Mutations in a nanobody designed against the repressor YtrA

The target was YtrA, a helix-turn-helix transcriptional repressor from Bacteroidales, and the sequence used may represent only one domain of it.

Target sequence: MNFKDGLPIYIQIAERLSDEILAGHYVADMRVPGIREYAALLEVNVNTAVKAFDQLASCGILYNKRGLGYFVANEAKTLILETRRKNFFENDVPEFFKQIRLLAITPEELEKIFDQYLP

The site lay mainly along a helix bearing two glutamates among threonine and leucine side chains, and extended to the end of a neighbouring helix. The binder was a nanobody of 120 residues.

Starting sequence: QVQLQESGGGLVQPGGSLRLSCAASGSVSNIVAMGWYRQTPGNQRELVATISRSGITDYADSLKGRFTISRENAENTVYLQMNSLKPEDTAIYYCKYLVRAKNSRLEGYWGQGTQVTVSS

In silico complex, binder last:
């Protein structure tokens, strides 16, 4: 797995597993790969994978059954998308409009962009 | 503490409709998502539908098209519209609220359940 600079590796692992859940590779109440297995698959340190799984469990995306591993929560898809929407509005939108101001992009240009990308 | 109360259950004939509602008593903040679940005797509770604060929905595949989840933001009330009801929809229906605690963990609160019986 290729990782981006500037973003903690464990967050990128959590995002990858979340993408696999959104794609339907793991459905509600299904067991996901064990931490050691997933770390080996992605060629990452086991402790980093532990941190990623802990993050997903804390966010309600996975749940742990002691001795049995981690399972997809029923609410996982909804929580993944809600979290991504929150991050988009808190971080991406402000940066986008900062660039809009710096580049003097007009509202008319923005409307044209919306028509092109969100038909 | 969050206390949840479902209403709208009851006896209905096949093909009929019911609308369930769930309201929280007391002050409720930091609700991230709400949902409906159902349980038949001897089985685990199963997902029916979920809805996020921003309105993102997810449905159990077998129920999509017949059931619609919605919410009222001002009062933190969640609804389940059930159409074209079948005998196999007979179950206790529970609402669940997911709340973000001070430690940033999500905590789930369940209602007491409401019986839905679909019978001729």
């Amino acid at each position: 797995m290729n990782f981006k600079d500037g973003l903690p590796i464990y967050i990128q692992i959590a995002e990858r597993l979340s993408d696999e859940i959104l794609a339907g590779h793991y459905v509600a109440d299904m067991r996901v790969p064990g931490i050691r297995e997933y770390a080996a698959l992605l060629e990452v340190n086991v402790n980093t994978a532990v941190k990623a799984f802990d993050q997903l469990a804390s966010c309600g995306i996975l749940y742990n059954k002691r001795g049995l591993g981690y399972f997809v929560a029923n609410e996982a898809k909804t929580l993944i998308l809600e979290t991504r929407r929150k991050n988009f509005f808190e971080n991406d939108v402000p940066e986008f409009f900062k660039q809009i101001r710096l580049l003097a992009i007009t509202p008319e240009e923005l409307e044209k962009i919306f028509d092109q990308y969100l038909p | 503490q969050v206390q949840l109360q479902e209403s709208g259950g009851g006896l209905v004939q096949p093909g009929g409709s019911l609308r369930l509602s769930c309201a929280a008593s007391g002050s409720v903040s930091n609700i991230v998502a709400m949902g409906w679940y159902r349980q038949t005797p001897g089985n685990q509770r199963e997902l029916v539908a979920t809805i996020s604060r921003s309105g993102i929905t997810d449905y159990a595949d077998s129920l999509k098209g017949r059931f619609t989840i919605s919410r009222e933001n001002a009062e933190n009330t969640v609804y389940l519209q059930m159409n074209s009801l079948k005998p196999e929809d007979t179950a206790i229906y529970y609402c669940k609220y997911l709340v973000r605690a001070k430690n940033s963990r999500l905590e789930g609160y369940w209602g007491q359940g409401t019986q839905v019986t679909v019978s001729s």

All structures and changes in binding came from computation, and none was measured. Residues are numbered sequentially along each chain, without an antibody numbering scheme. In each round a script mutated the best nanobody so far, called the parent.

In the starting model, the nanobody's framework residues Tyr37 and Leu47 rested on target Asn74, and Tyr37 also hydrogen-bonded to target Glu75. Its CDR2 loop met target Thr78, Leu81, Glu82 and Arg85, while CDR3 reached target Cys59, Glu75 and Leu79.

Round 1 changed Ser54 to Lys in CDR2, where the serine hydrogen-bonded to target Glu82 through both backbone and side chain. Binding was predicted to fall sharply, and the parent was kept. The lysine lay against Glu82 without either bond, and although nanobody Ile56 gained contacts, Ser52, Leu98 and Leu106 each lost one. A positive charge might seem suited to a glutamate, but the short serine probably supplied a geometry that lysine could not.

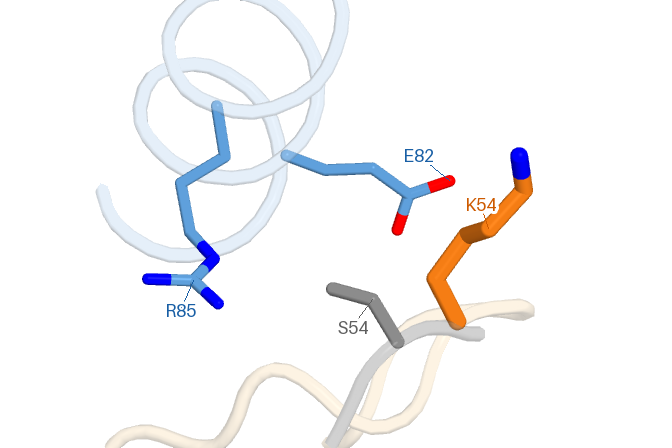
Ser54 to Lys beside target Glu82 and Arg85, with the old side chain in gray, the new in orange and target residues in blue. Each close-up shows one of several predicted models, with close polar atoms joined by dashes; the discussion ignores those that don't recur across predictions.

Round 2 combined Ile56 to Met in CDR2 with Leu106 to Ser in CDR3. The isoleucine had rested on target Leu81 and Arg85, and the leucine on target Cys59 and Leu79. In the model, this nanobody appeared to bind less tightly, and it was set aside. Methionine kept both partners, while serine hydrogen-bonded to the backbone of target Ser58 and Cys59. Lost nonpolar contact at position 106 may have outweighed those bonds, though the methionine could also have been responsible.

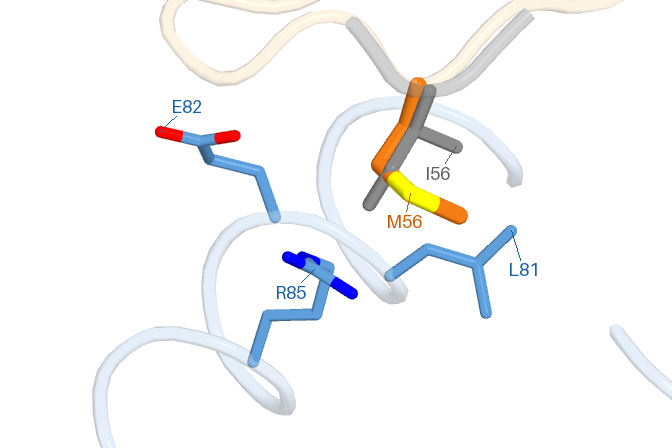
Ile56 to Met beside target Leu81, Glu82 and Arg85.

Round 3 paired Arg53 to Lys in CDR2 with Leu98 to Phe in CDR3. The arginine only grazed target Glu82, whereas the leucine sat against target Glu75 and Leu79. The resulting sequence was predicted to bind far more loosely and was dropped. No reliable complex emerged, leaving no contacts to inspect, but an aromatic ring may have been too bulky for the leucine's place.

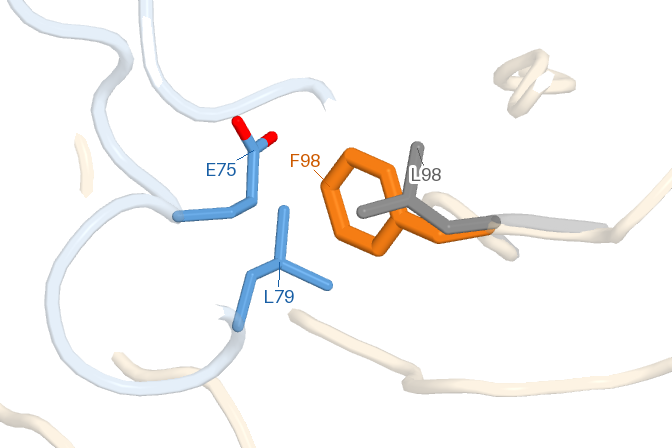
Leu98 to Phe, overlaid on the parent's pose, with target Glu75 and Leu79.

Round 4 introduced Thr50 to Arg and Ser52 to Arg in CDR2, replacing hydrogen-bond partners of target Thr78 and Glu82, respectively. Computationally, the pair looked like a major downgrade and was discarded. The nanobody could not be placed with confidence. Despite the acidic surface, two long side chains probably found no room where small ones had approached the helix closely.

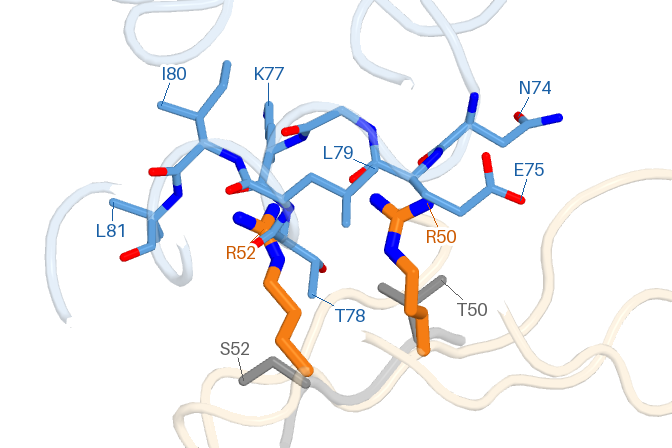
Thr50 to Arg and Ser52 to Arg, overlaid on the parent's pose, with target Asn74 through Leu81.

Round 5 changed Leu106 to Val, shortening the side chain that touched target Cys59 and Leu79. The mutation seemed favorable to predicted binding, and this design became the parent. Valine kept the Cys59 contact and formed a backbone-to-backbone hydrogen bond with target Ser58, while Val32 in CDR1 now met target Leu79. Both new contacts had also appeared in round 2, so valine's advantage may have been to allow this closer approach while retaining nonpolar contact with the cysteine.

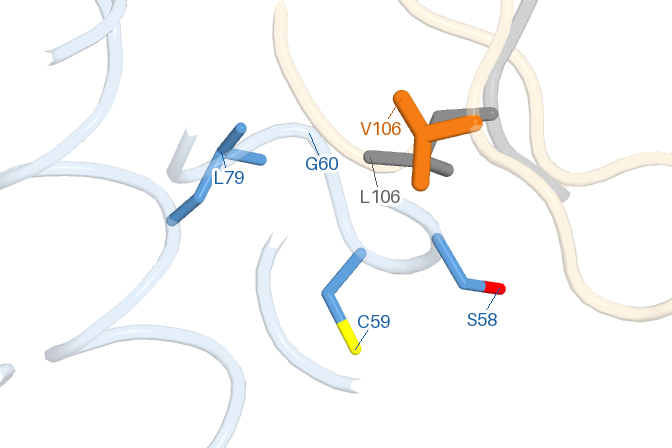
Leu106 to Val among target Ser58, Cys59, Gly60 and Leu79.

Round 6 joined Leu98 to Phe with Arg105 to Leu, both in CDR3. The leucine had contacted target Glu75 and Leu79, and the arginine leaned on target Ser58. The model expected a steep fall in binding, so the parent stood. Again there was no dependable pose. Phenylalanine was common to this round and round 3, which cast suspicion on it without isolating its effect.

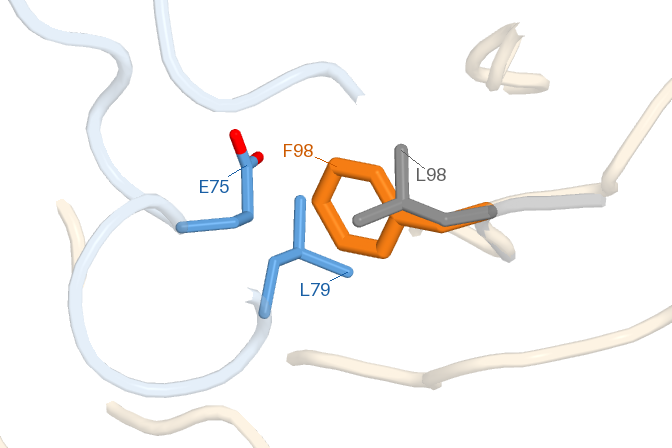
Leu98 to Phe, superposed on the parent's pose, near target Glu75 and Leu79.

Round 7 made Ala33 to Val in CDR1 and Arg53 to Tyr in CDR2. The alanine scarcely reached target Thr78 and Leu79, and the arginine only brushed target Glu82. With these mutations the modelled nanobody appeared to bind more tightly, and both were carried forward. Valine settled against target Glu75, Thr78 and Leu79, while tyrosine remained peripheral. Nanobody Arg100 also gained a hydrogen bond to target Thr83. Filling the space beside the helix was a plausible explanation, although neither mutation was tested alone.

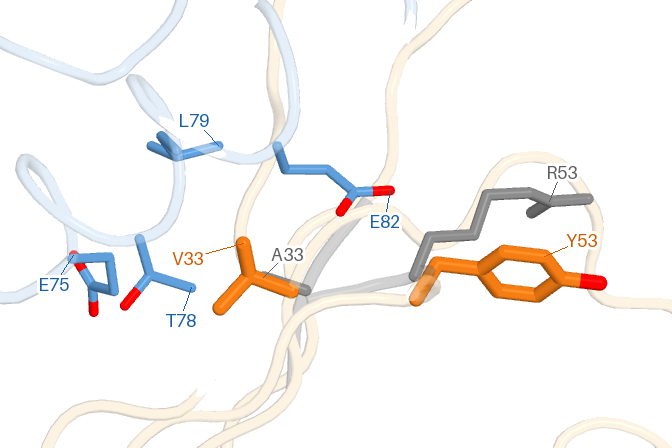
Ala33 to Val and Arg53 to Tyr with target Glu75, Thr78, Leu79 and Glu82.

Round 8 combined Ser52 to Arg with Ile56 to Asn, altering a hydrogen-bond partner of target Glu82 and the residue lying on target Leu81 and Arg85. This sequence was computed to bind much more loosely and was not retained. Its placement was uncertain. Crowding at position 52, loss of hydrophobic surface at position 56, or both could have been the cause.

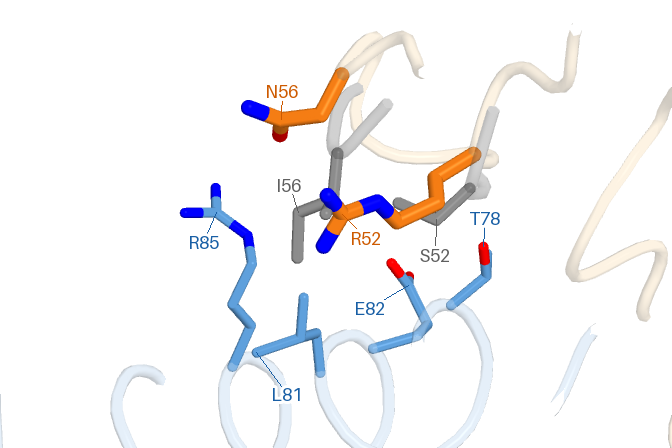
Ser52 to Arg and Ile56 to Asn near target Thr78, Leu81, Glu82 and Arg85.

Round 9 revisited the same contacts with Ser52 to Tyr and Ile56 to Thr. In silico, this looked like a severe downgrade, and the parent was unchanged. No convincing complex was obtained. Tyrosine carries its hydroxyl much farther from the backbone than serine does, and threonine keeps isoleucine's branching with less nonpolar surface, so either may have fitted poorly.

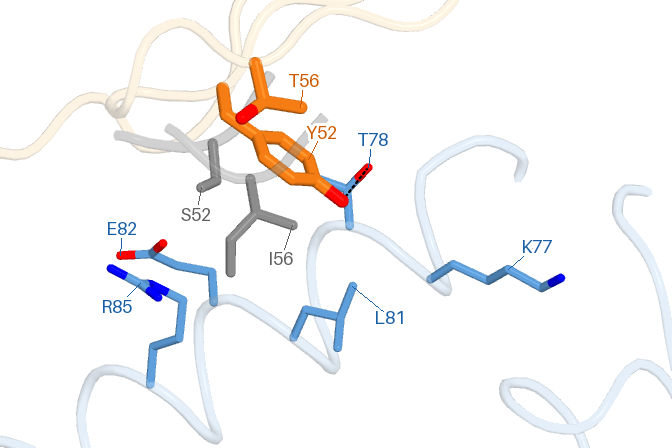
Ser52 to Tyr and Ile56 to Thr near target Lys77, Thr78, Leu81, Glu82 and Arg85.

Round 10 introduced Thr50 to Leu and Arg105 to Gln. The threonine touched and hydrogen-bonded to target Thr78, while the arginine by now only skimmed target Ser58. In this parent the pair seemed favorable to computed binding, and both mutations were adopted. Leucine lay against target Glu75, and glutamine stayed at the margin. The threonine's hydrogen bond was evidently dispensable, perhaps because covering the glutamate's aliphatic stem compensated, though a contribution from glutamine could not be excluded.

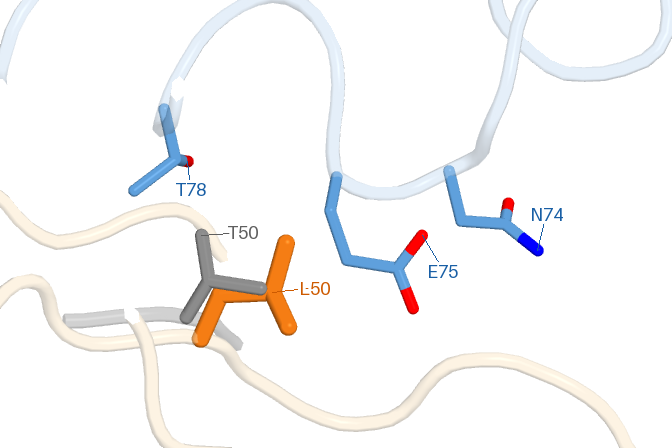
Thr50 to Leu beside target Asn74, Glu75 and Thr78.

Round 11 paired Leu50 to Asn with Ser52 to Trp, replacing residues that met target Glu75 and Glu82, respectively. Binding was expected to drop greatly, and the pair was rejected. The model gave no trustworthy arrangement of the chains. The large indole probably could not fit in the serine's place, and asparagine may also have sacrificed useful nonpolar contact.

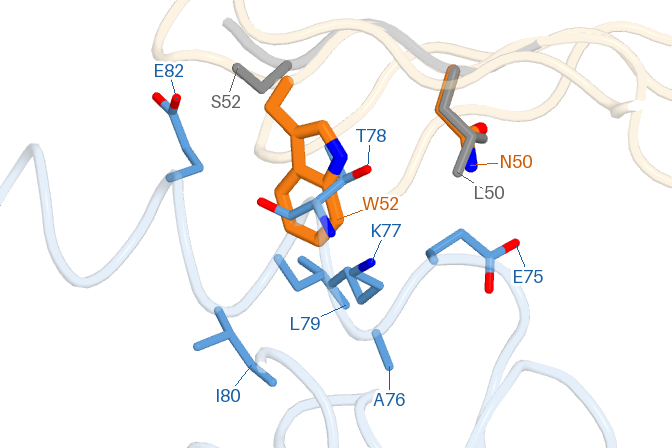
Leu50 to Asn and Ser52 to Trp, overlaid on the parent's pose, with target Glu75 through Ile80 and Glu82.

Round 12 changed Val33 to Tyr and Val106 to Ser. The first valine rested on target Thr78 and Leu79, and the second touched target Cys59 and shared a backbone hydrogen bond with target Ser58. The variant appeared, by prediction, to bind far less tightly and was abandoned. It had no well-defined pose. Since serine at position 106 had allowed one in round 2, an oversized tyrosine was the likelier cause.

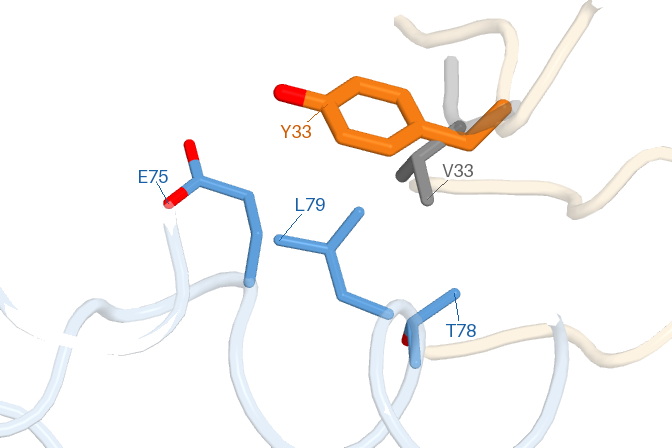
Val33 to Tyr near target Glu75, Thr78 and Leu79.

Round 13 made Lys96 to His and Leu98 to Ile in CDR3. The lysine formed a salt bridge with target Glu75, and the leucine touched both that glutamate and target Leu79. This sequence was predicted to bind much more loosely, so the parent remained. The nanobody adopted a different pose, with histidine hydrogen-bonding to the backbone of target Ser58, both new residues touching target Cys59, and isoleucine keeping Leu79. Histidine is shorter than lysine and mostly uncharged, so loss of the salt bridge may have released the original orientation.

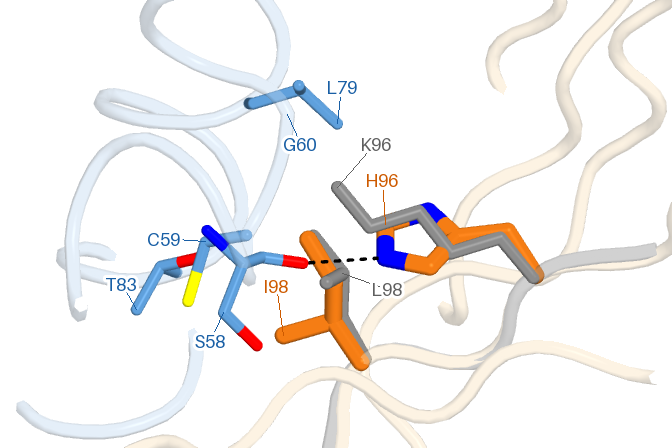
Lys96 to His and Leu98 to Ile, with the parent overlaid on the variant's pose, near target Ser58, Cys59, Leu79 and Thr83.

Round 14 combined Ser52 to Asp with Arg100 to Glu in CDR3. The original residues hydrogen-bonded to target Glu82 and Thr83, respectively. Assessed computationally, the pair looked like a large downgrade and was not kept. No binding mode could be assigned reliably. Both mutations added negative charge near an acidic helix, making repulsion a reasonable inference.

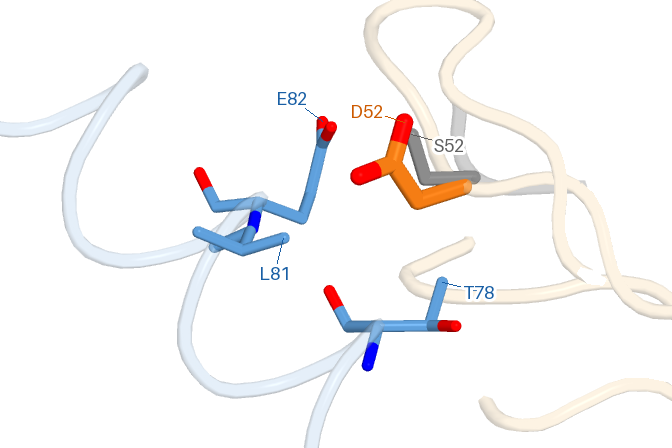
Ser52 to Asp, overlaid on the parent's pose, with target Thr78, Leu81 and Glu82.

Round 15 changed Val32 to Leu, at a CDR1 position touching target Leu79. The mutation seemed inconsequential for predicted binding, and valine was retained. Leucine made the same contact, suggesting that the extra carbon was tolerated but found nothing further to cover.

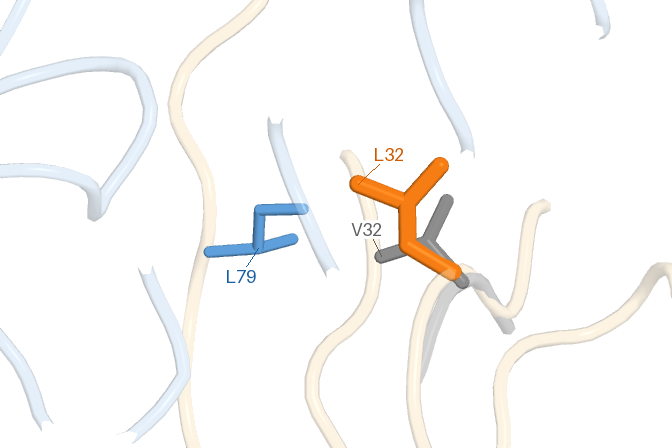
Val32 to Leu beside target Leu79.

Round 16 introduced Leu50 to Pro and Ile56 to Gly, removing side chains that lay on target Glu75 and on target Leu81 and Arg85, respectively. The model expected binding to fall substantially, and the parent was kept. Proline touched target Thr78, glycine hardly reached it, and nanobody Tyr37 lost its contact with target Asn74. The mutations probably stripped away too much nonpolar contact, and may also have distorted CDR2.

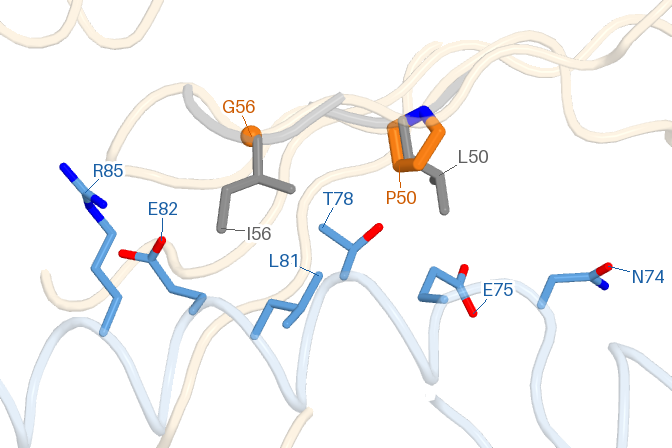
Leu50 to Pro and Ile56 to Gly with target Asn74, Glu75, Thr78, Leu81, Glu82 and Arg85.

Round 17 paired Ile56 to Tyr with Ser104 to Val in CDR3. The isoleucine spanned target Leu81 and Arg85, while the serine made only glancing contact with target Ser58 and Cys59. The modelled nanobody appeared to bind less tightly and was passed over. Tyrosine kept Leu81 but exchanged Arg85 for target Thr78, and valine remained peripheral. A flat ring may have matched this patch less well than isoleucine did.

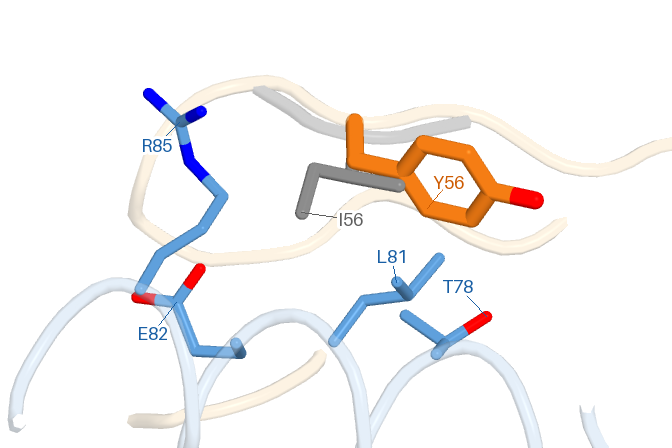
Ile56 to Tyr among target Thr78, Leu81, Glu82 and Arg85.

Round 18 made Ser52 to Tyr and Leu98 to Arg, replacing a hydrogen bond to target Glu82 and contacts with target Glu75 and Leu79. The sequence was computed to bind far more loosely and was discarded. The complex could not be modelled with confidence. Tyrosine may have crowded the helix, while arginine put a charge beside a hydrophobic leucine.

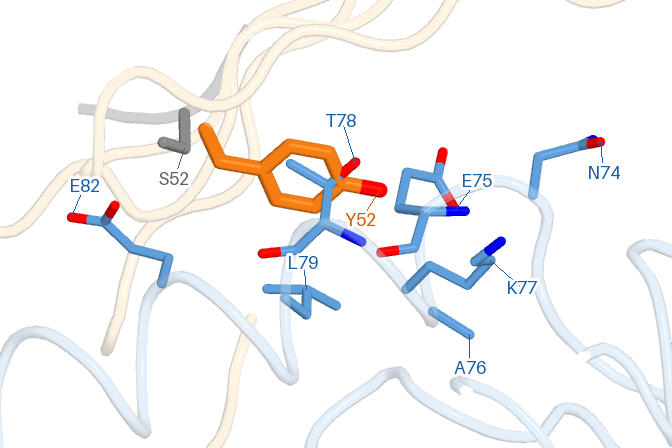
Ser52 to Tyr, overlaid on the parent's pose, with target Asn74 through Leu79 and Glu82.

Round 19 combined Asp58 to Met in the nanobody's CDR2 with Val106 to Gly. The aspartate lay just within reach of target Thr78, and the valine engaged target Ser58 and Cys59. In silico, this looked like a steep downgrade, leaving the parent in place. Methionine met target Lys77 and nanobody Val32 gained target Glu82, but glycine only skirted target Ala57, Ser58 and Gly60. Losing both the backbone hydrogen bond and the cysteine contact probably loosened CDR3, although the methionine's share was unknown.

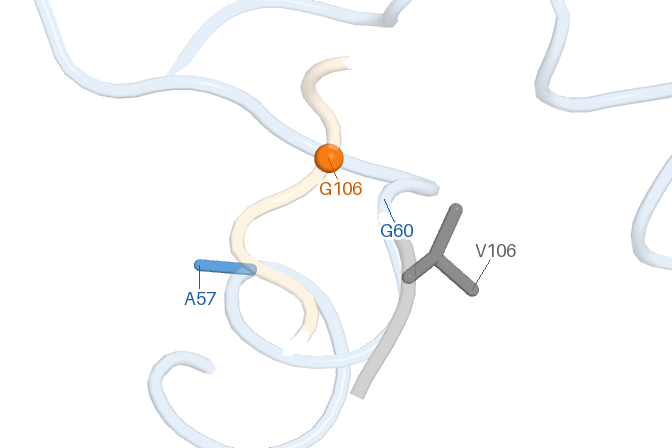
Val106 to Gly, with the parent overlaid on the variant's pose, near target Ala57 and Gly60.

The best design was therefore that of round 10, carrying Ala33 to Val, Thr50 to Leu, Arg53 to Tyr, Arg105 to Gln and Leu106 to Val. It was predicted to bind far better than the starting nanobody, with a confidently modelled interface.

Final sequence: QVQLQESGGGLVQPGGSLRLSCAASGSVSNIVVMGWYRQTPGNQRELVALISYSGITDYADSLKGRFTISRENAENTVYLQMNSLKPEDTAIYYCKYLVRAKNSQVEGYWGQGTQVTVSS

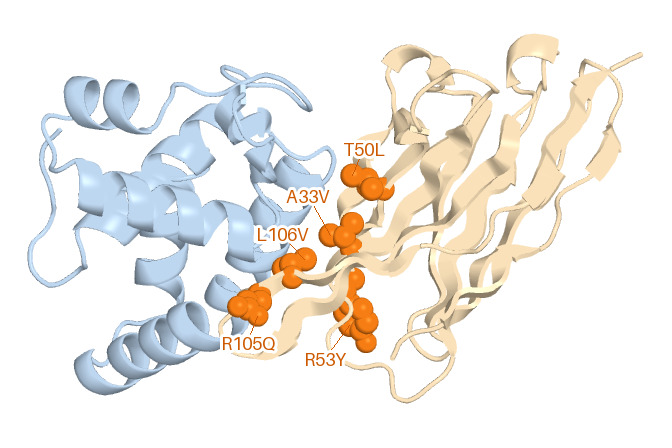
The final complex, with the target in pale blue, the nanobody in pale orange and side chains differing from the start as orange spheres.

The predictions favored a binder with a polar anchor at each of the target's two glutamates. Nanobody Lys96 and Tyr37 met target Glu75, while the small hydroxyl residues Ser52 and Ser54 met target Glu82, with Arg100 bonding to target Thr83 nearby. Around these anchors, the models preferred aliphatic side chains of moderate size: valine or leucine at position 32 and valine at 33 against target Leu79, leucines at 50 and 98 against target Glu75, and isoleucine at 56 across target Leu81 and Arg85. Valine at 106 combined contact with target Cys59 and a backbone bond to target Ser58.

The predictions disfavored bulky or charged replacements for the two serines, aromatic rings at positions 33, 56 and 98, loss of Lys96, added negative charge near target Glu82, and glycine or polar residues at the aliphatic positions. Most of these mutations were tested only in pairs, so the firmest computed preferences were for serine over lysine at position 54 and valine over leucine at position 106.